Side-chain swaps in a minibinder against a Fido domain protein

The target was a Fido domain-containing protein from Hymenobacter.

Target sequence: MTWTEIERLTELVQELPPVRQQSSQQLSQVMVSAHSTMIEGSRVTVLEAMDFLLGEAPVLGPGKPLEGYDMLGDHARALDLALERADARQLPGPAFLRELAAAVMRSTGRLTNTALGTVDPTQGDLRRNNVFIVGASSFPNAQKVPALVAALVGELRERMPAAATLREQLELAFEAHQRLVSIHPFNDGNGRTSRLLMNYVQRYYGQPLTIVFREDRQAYFEALEQSRVAEDLAVFMDFMRGQHRKSLTYQLSASVPRI

Starting binder sequence: MSEEERWEKAYDEVDDDSPLNQMKALRRFARGEEDDESLEEFLSKLSDEEIENLLAILAFQLKKVEDEEERKKLLRVYKKVKKYYYRRKRR

All structures here were computed, and each effect on binding is a prediction drawn from the modelled interface, not a measurement.

The first variant, E13M+P19A, was predicted to improve binding over the starting design and became the incumbent. In the binder's first helix, M13 gave up the glutamate's salt bridge to target R8 but still packed against R8 and L9. In the second helix, A19 kept the proline's contact with target Y250 and its backbone hydrogen bond to S253, while losing T249. Methionine may suit the partly nonpolar surface around L9, though either swap could have supplied the gain.

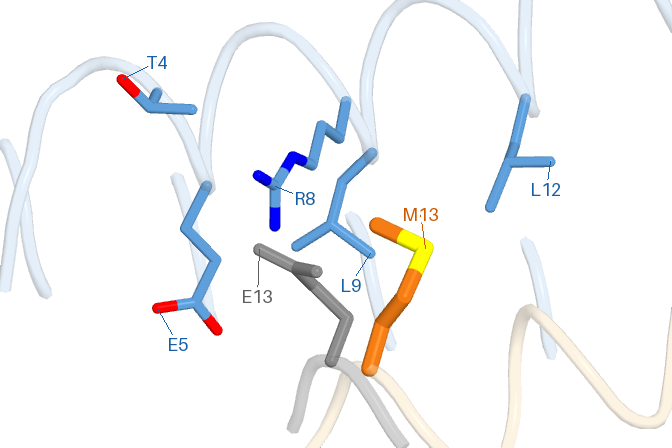
E13M beside target E5, R8, L9 and L12, with the old side chain gray, the new one orange and target residues blue. Only one of the repeated predictions is pictured each time, with dashes for its possible hydrogen bonds; the text goes by what most predictions agree on, which may be fewer bonds.

W7F+L20F scored far below the incumbent. The binder's W7 had reached target L16 and L252 as well as S255, V256 and P257, whereas the smaller phenylalanine held only the S255 to P257 stretch. F20 retained the leucine's contacts with target L252 and S253. The reduced reach at position 7 was the more visible cost, suggesting that this broad patch needs a large ring.

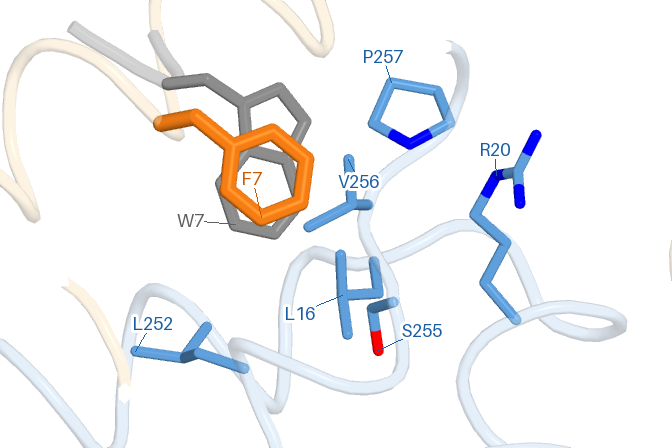
W7F with target L16, L252, S255, V256 and P257.

E3F+L74A was predicted to diminish binding. Near the binder's N-terminus, F3 traded a salt bridge with target R20 for packing on L16 and P17. A74, in the fifth helix, still touched target I259. Hydrogen bonds from binder R27 to the target's S253 backbone and from binder K64 to target Q26 also disappeared. The new nonpolar contacts apparently did not repay these polar losses.

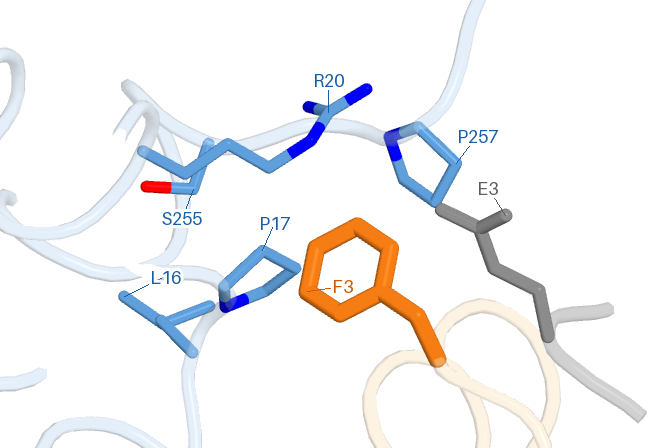
E3F near target L16, P17 and R20.

The predicted effect of I57D+F60L, both in the binder's fourth helix, was negative. I57 had packed against target Y250, S253 and A254; aspartate instead touched L27 and hydrogen-bonded to S253. L60 kept target Q26, L27 and M50 but fell short of S23 and L54. Binder A19, L20 and R27 all lost their hydrogen bonds to target S253. Placing a charge among nonpolar groups is usually costly, and shrinking the neighboring ring may have added to the penalty.

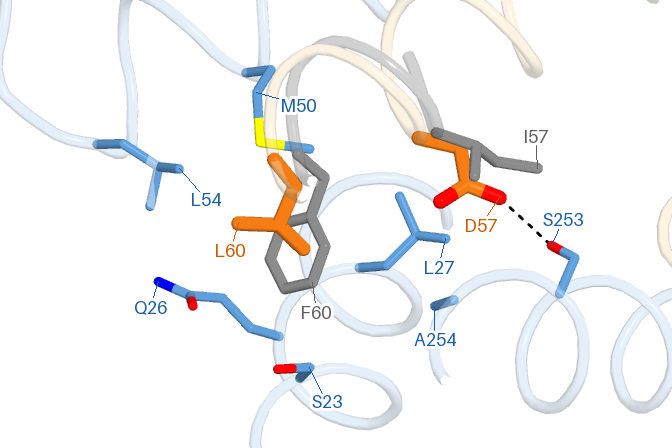
I57D and F60L among target S23, Q26, L27, M50, L54, S253 and A254.

R6S+A19G also scored below the incumbent. Binder R6 had only grazed target L12 and E15, and serine made no lasting contact. G19 lost the alanine's packing on target Y250, and the backbone hydrogen bonds from binder positions 19 and 20 to S253 vanished. Glycine offers no methyl group and tends to loosen helices, so it was a plausible source of the decline.

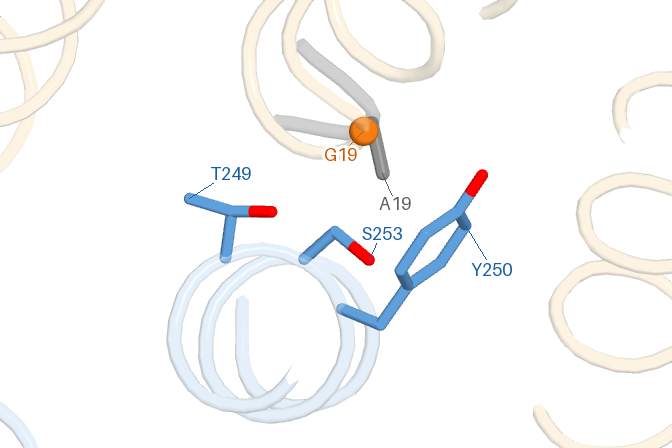
A19G beside target T249, Y250 and S253.

D15M+N53Q was predicted to impair binding severely. Binder loop position 15 merely brushed target R245 with either residue. In the fourth helix, N53 had packed on target M31 and Y250 and hydrogen-bonded to H35, E215 and Y250. Glutamine held E215 and Y250 and picked up F213, but lost M31 and H35. One extra methylene may have put the amide out of register with this polar cluster, and new binder bonds to target R258 and I259 did not rescue the variant.

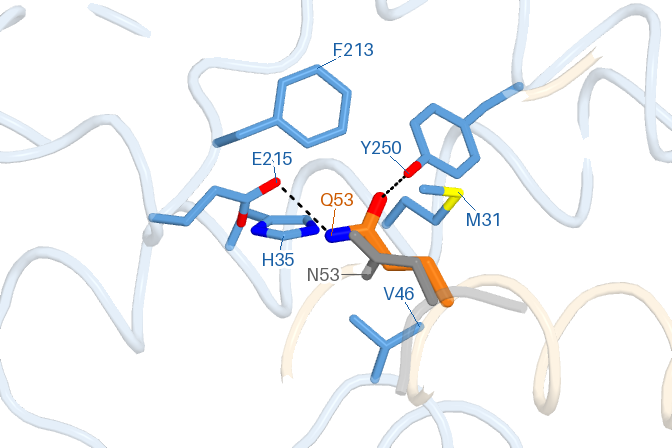
N53Q among target M31, H35, F213, E215 and Y250.

A19R+R27F, both in the second helix, had a strongly negative predicted effect. R19 packed on and hydrogen-bonded to target Y250, but brought its positive charge close to target K246. F27 kept target V256 and I259 and added P257, yet its ring could not replace the arginine's hydrogen bond to the S253 backbone. Charge repulsion and the missing donor could each have contributed.

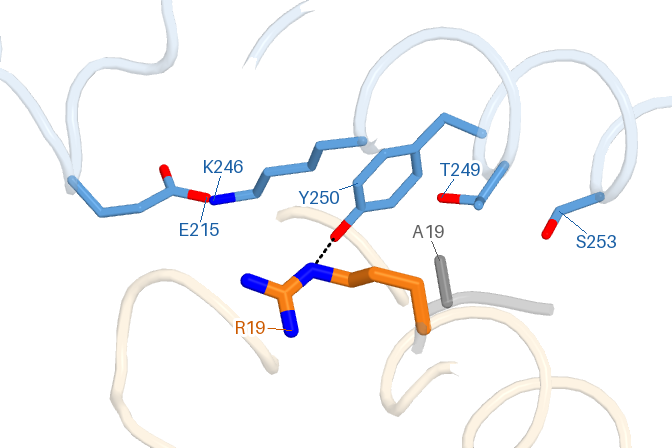
A19R near target K246, T249, Y250 and S253.

With E3P+E70L, binding was predicted to diminish. P3 lost the salt bridge to target R20 and found no stable partner. In the fifth helix, E70 had lain against target R258, while leucine packed on I259 instead. Binder R27 again lost its bond to target S253. Each swap removed an acid near a target arginine, which probably worsened the charge match.

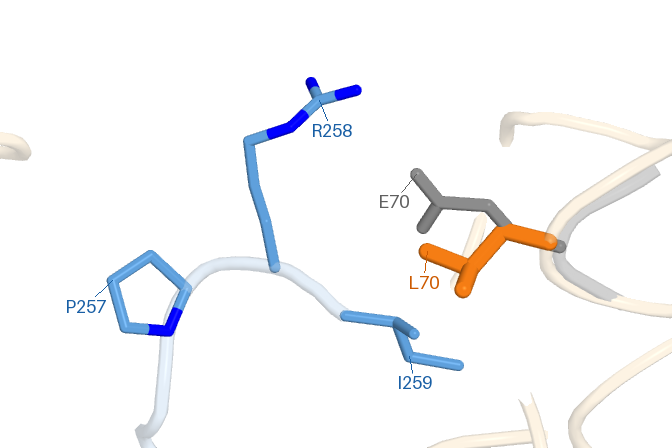
E70L beside target P257, R258 and I259.

E52F+L74H scored far below the incumbent, and the complex could not be modelled with confidence. Binder E52, in the fourth helix, had only skimmed target T45, while L74 had packed on I259. A polar histidine might suit that isoleucine poorly, but without a reliable structure the contacts could not explain the result.

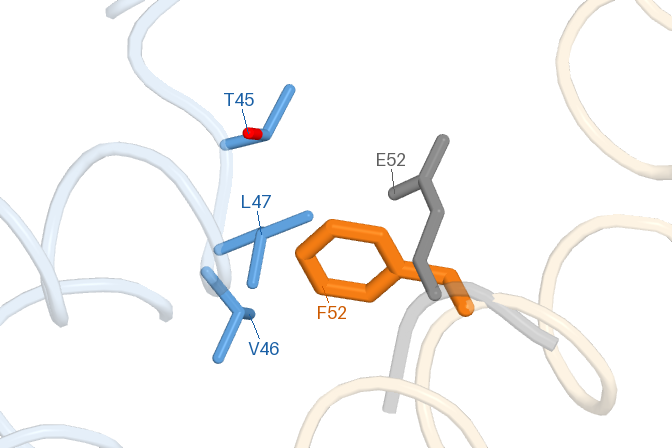
E52F near target T45, V46 and L47, with the variant laid onto the incumbent's pose.

L20M+A59K was predicted to boost binding and became the new incumbent. M20 packed on target T249 as well as L252 and S253, although the backbone hydrogen bonds from binder positions 19 and 20 to S253 were lost. In the fourth helix, A59 had hardly reached target L47; lysine packed against L47 and D51 and formed a salt bridge with D51. Lysine seemed well matched here, offering a hydrocarbon stem to the leucine and a charged tip to the aspartate, though the flexible methionine may also have helped.

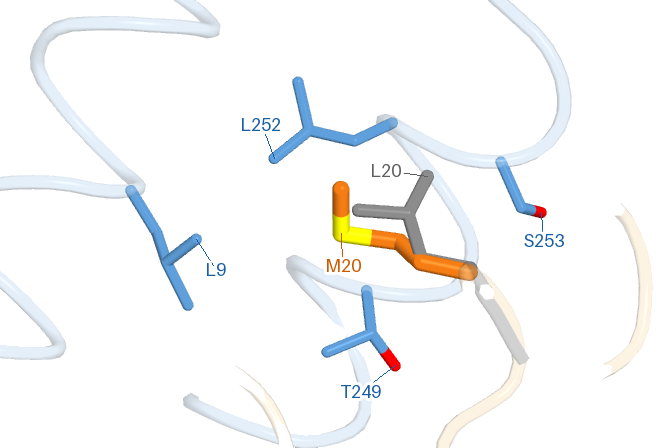
L20M with target L9, T249, L252 and S253.

A56T+K59L was predicted to impair binding. T56 added target M50 to the alanine's contact with V46, and L59 packed on L47 and M50 but could not pair with D51. Even with the backbone bonds from binder positions 19 and 20 restored, the extra packing was not enough. This supported a role for the lysine's charge, although threonine's weaker helix preference could also have mattered.

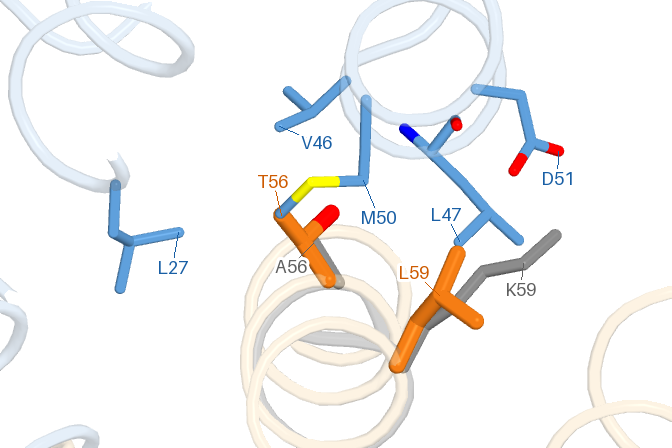
A56T and K59L beside target V46, L47, M50 and D51.

For E49M+F60I, the predicted effect was negative. In the fourth helix, M49 spread beyond the glutamate's partner, target E215, onto H35, M38 and R214. I60 kept target S23, L27 and M50 but lost Q26 and L54. As with leucine earlier, a smaller aliphatic side chain covered less of this surface, suggesting that the phenyl ring was the better fit.

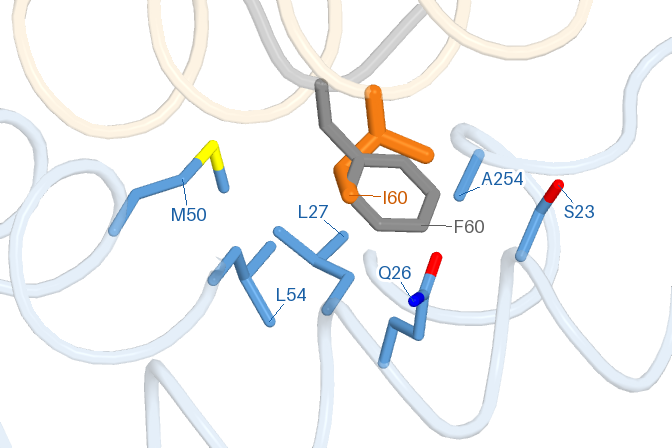
F60I among target S23, Q26, L27, M50 and L54.

E3D+V14A scored below the incumbent. D3 preserved the salt bridge to target R20, but in the loop after the first helix, A14 lost the valine's packing on target L9 and only brushed R245. Binder R6, W7 and M13 also lost contacts with target E15, L12 and E5, respectively. Either shortened side chain might have unsettled the first helix; keeping the charge at position 3 was not sufficient.

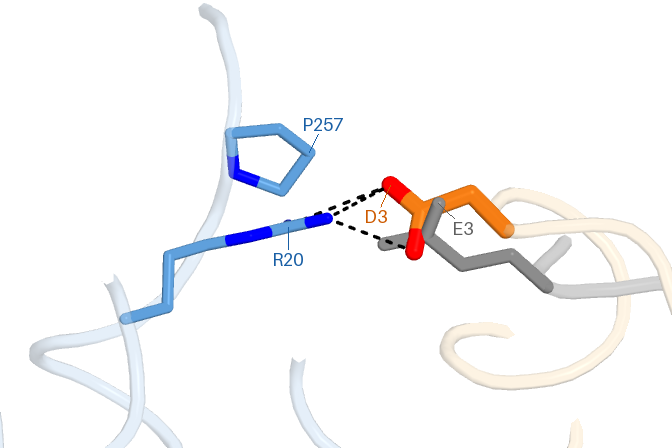
E3D near target R20 and P257.

D15N+K64L was predicted to diminish binding. In this incumbent, binder D15 formed a salt bridge with target R245, which the neutral asparagine scarcely touched. In the fourth helix, L64 exchanged the lysine's hydrogen bond to target Q26 for packing on S23. Both swaps removed a polar interaction, and either loss could have accounted for the drop.

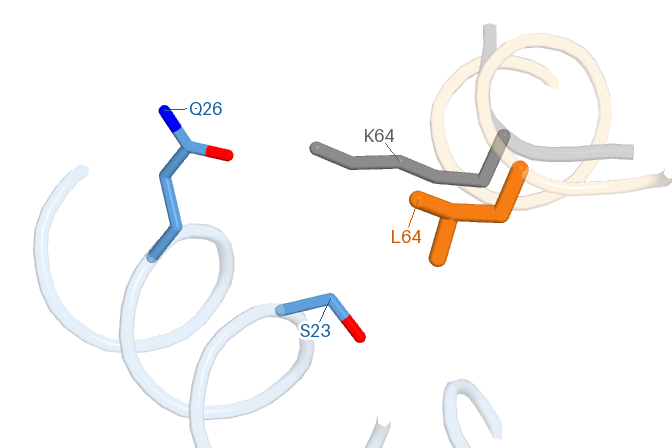
K64L beside target S23 and Q26.

I57V+E70D was predicted to improve binding and replaced the incumbent. V57 stayed packed on target Y250 and A254 while releasing S253. D70 kept the contact that E70 had by then made with target I259 and added a salt bridge to R258. Binder R31 also gained a hydrogen bond to the target's I259 backbone. Unlike I57D and E70L, these swaps preserved each position's chemistry, and the shorter acid may have met the arginine at a better angle.

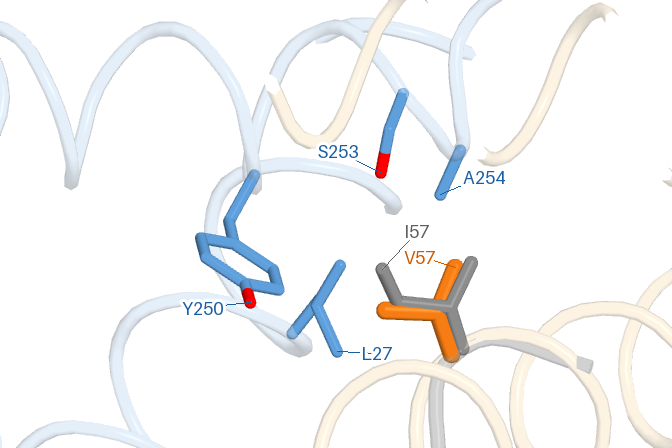
I57V among target L27, Y250, S253 and A254.

That variant was the best overall. It carried E13M+P19A+L20M+I57V+A59K+E70D, scored far above the starting design and had a confidently predicted interface.

Final binder sequence: MSEEERWEKAYDMVDDDSAMNQMKALRRFARGEEDDESLEEFLSKLSDEEIENLLAVLKFQLKKVEDEEDRKKLLRVYKKVKKYYYRRKRR

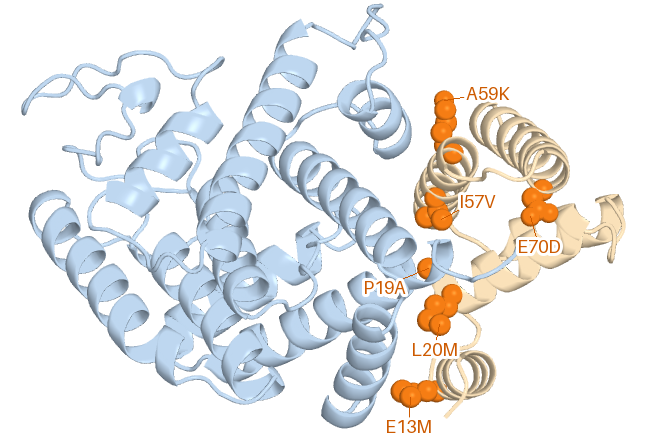
The final complex, with the target pale blue, the binder pale orange and side chains that differ from the start as orange spheres.

Because swaps always came in pairs, preferences at single positions remained inferences. For the nonpolar core, the predictions favored large rings at binder W7, against target L252 and S255 to P257, and at binder F60, across target L27, M50 and L54. Around target T249 to A254, they favored a small alanine at binder position 19, a flexible methionine at 20 and a compact hydrophobic residue at 57. Binder M13, V14 and L74 supplied further packing on the target's E5 to L9 stretch and I259.

Among polar contacts, the predictions favored binder N53 for target H35, E215 and Y250, binder R27 for the target's S253 backbone, and binder K64 for target Q26. They also favored opposite charges, with binder E3, D15, K59 and D70 facing target R20, R245, D51 and R258, respectively. They argued against shrinking the two rings, putting an acid at binder position 57, placing glycine or arginine at 19, lengthening the amide at 53, and giving up charge pairs for extra hydrophobic contact.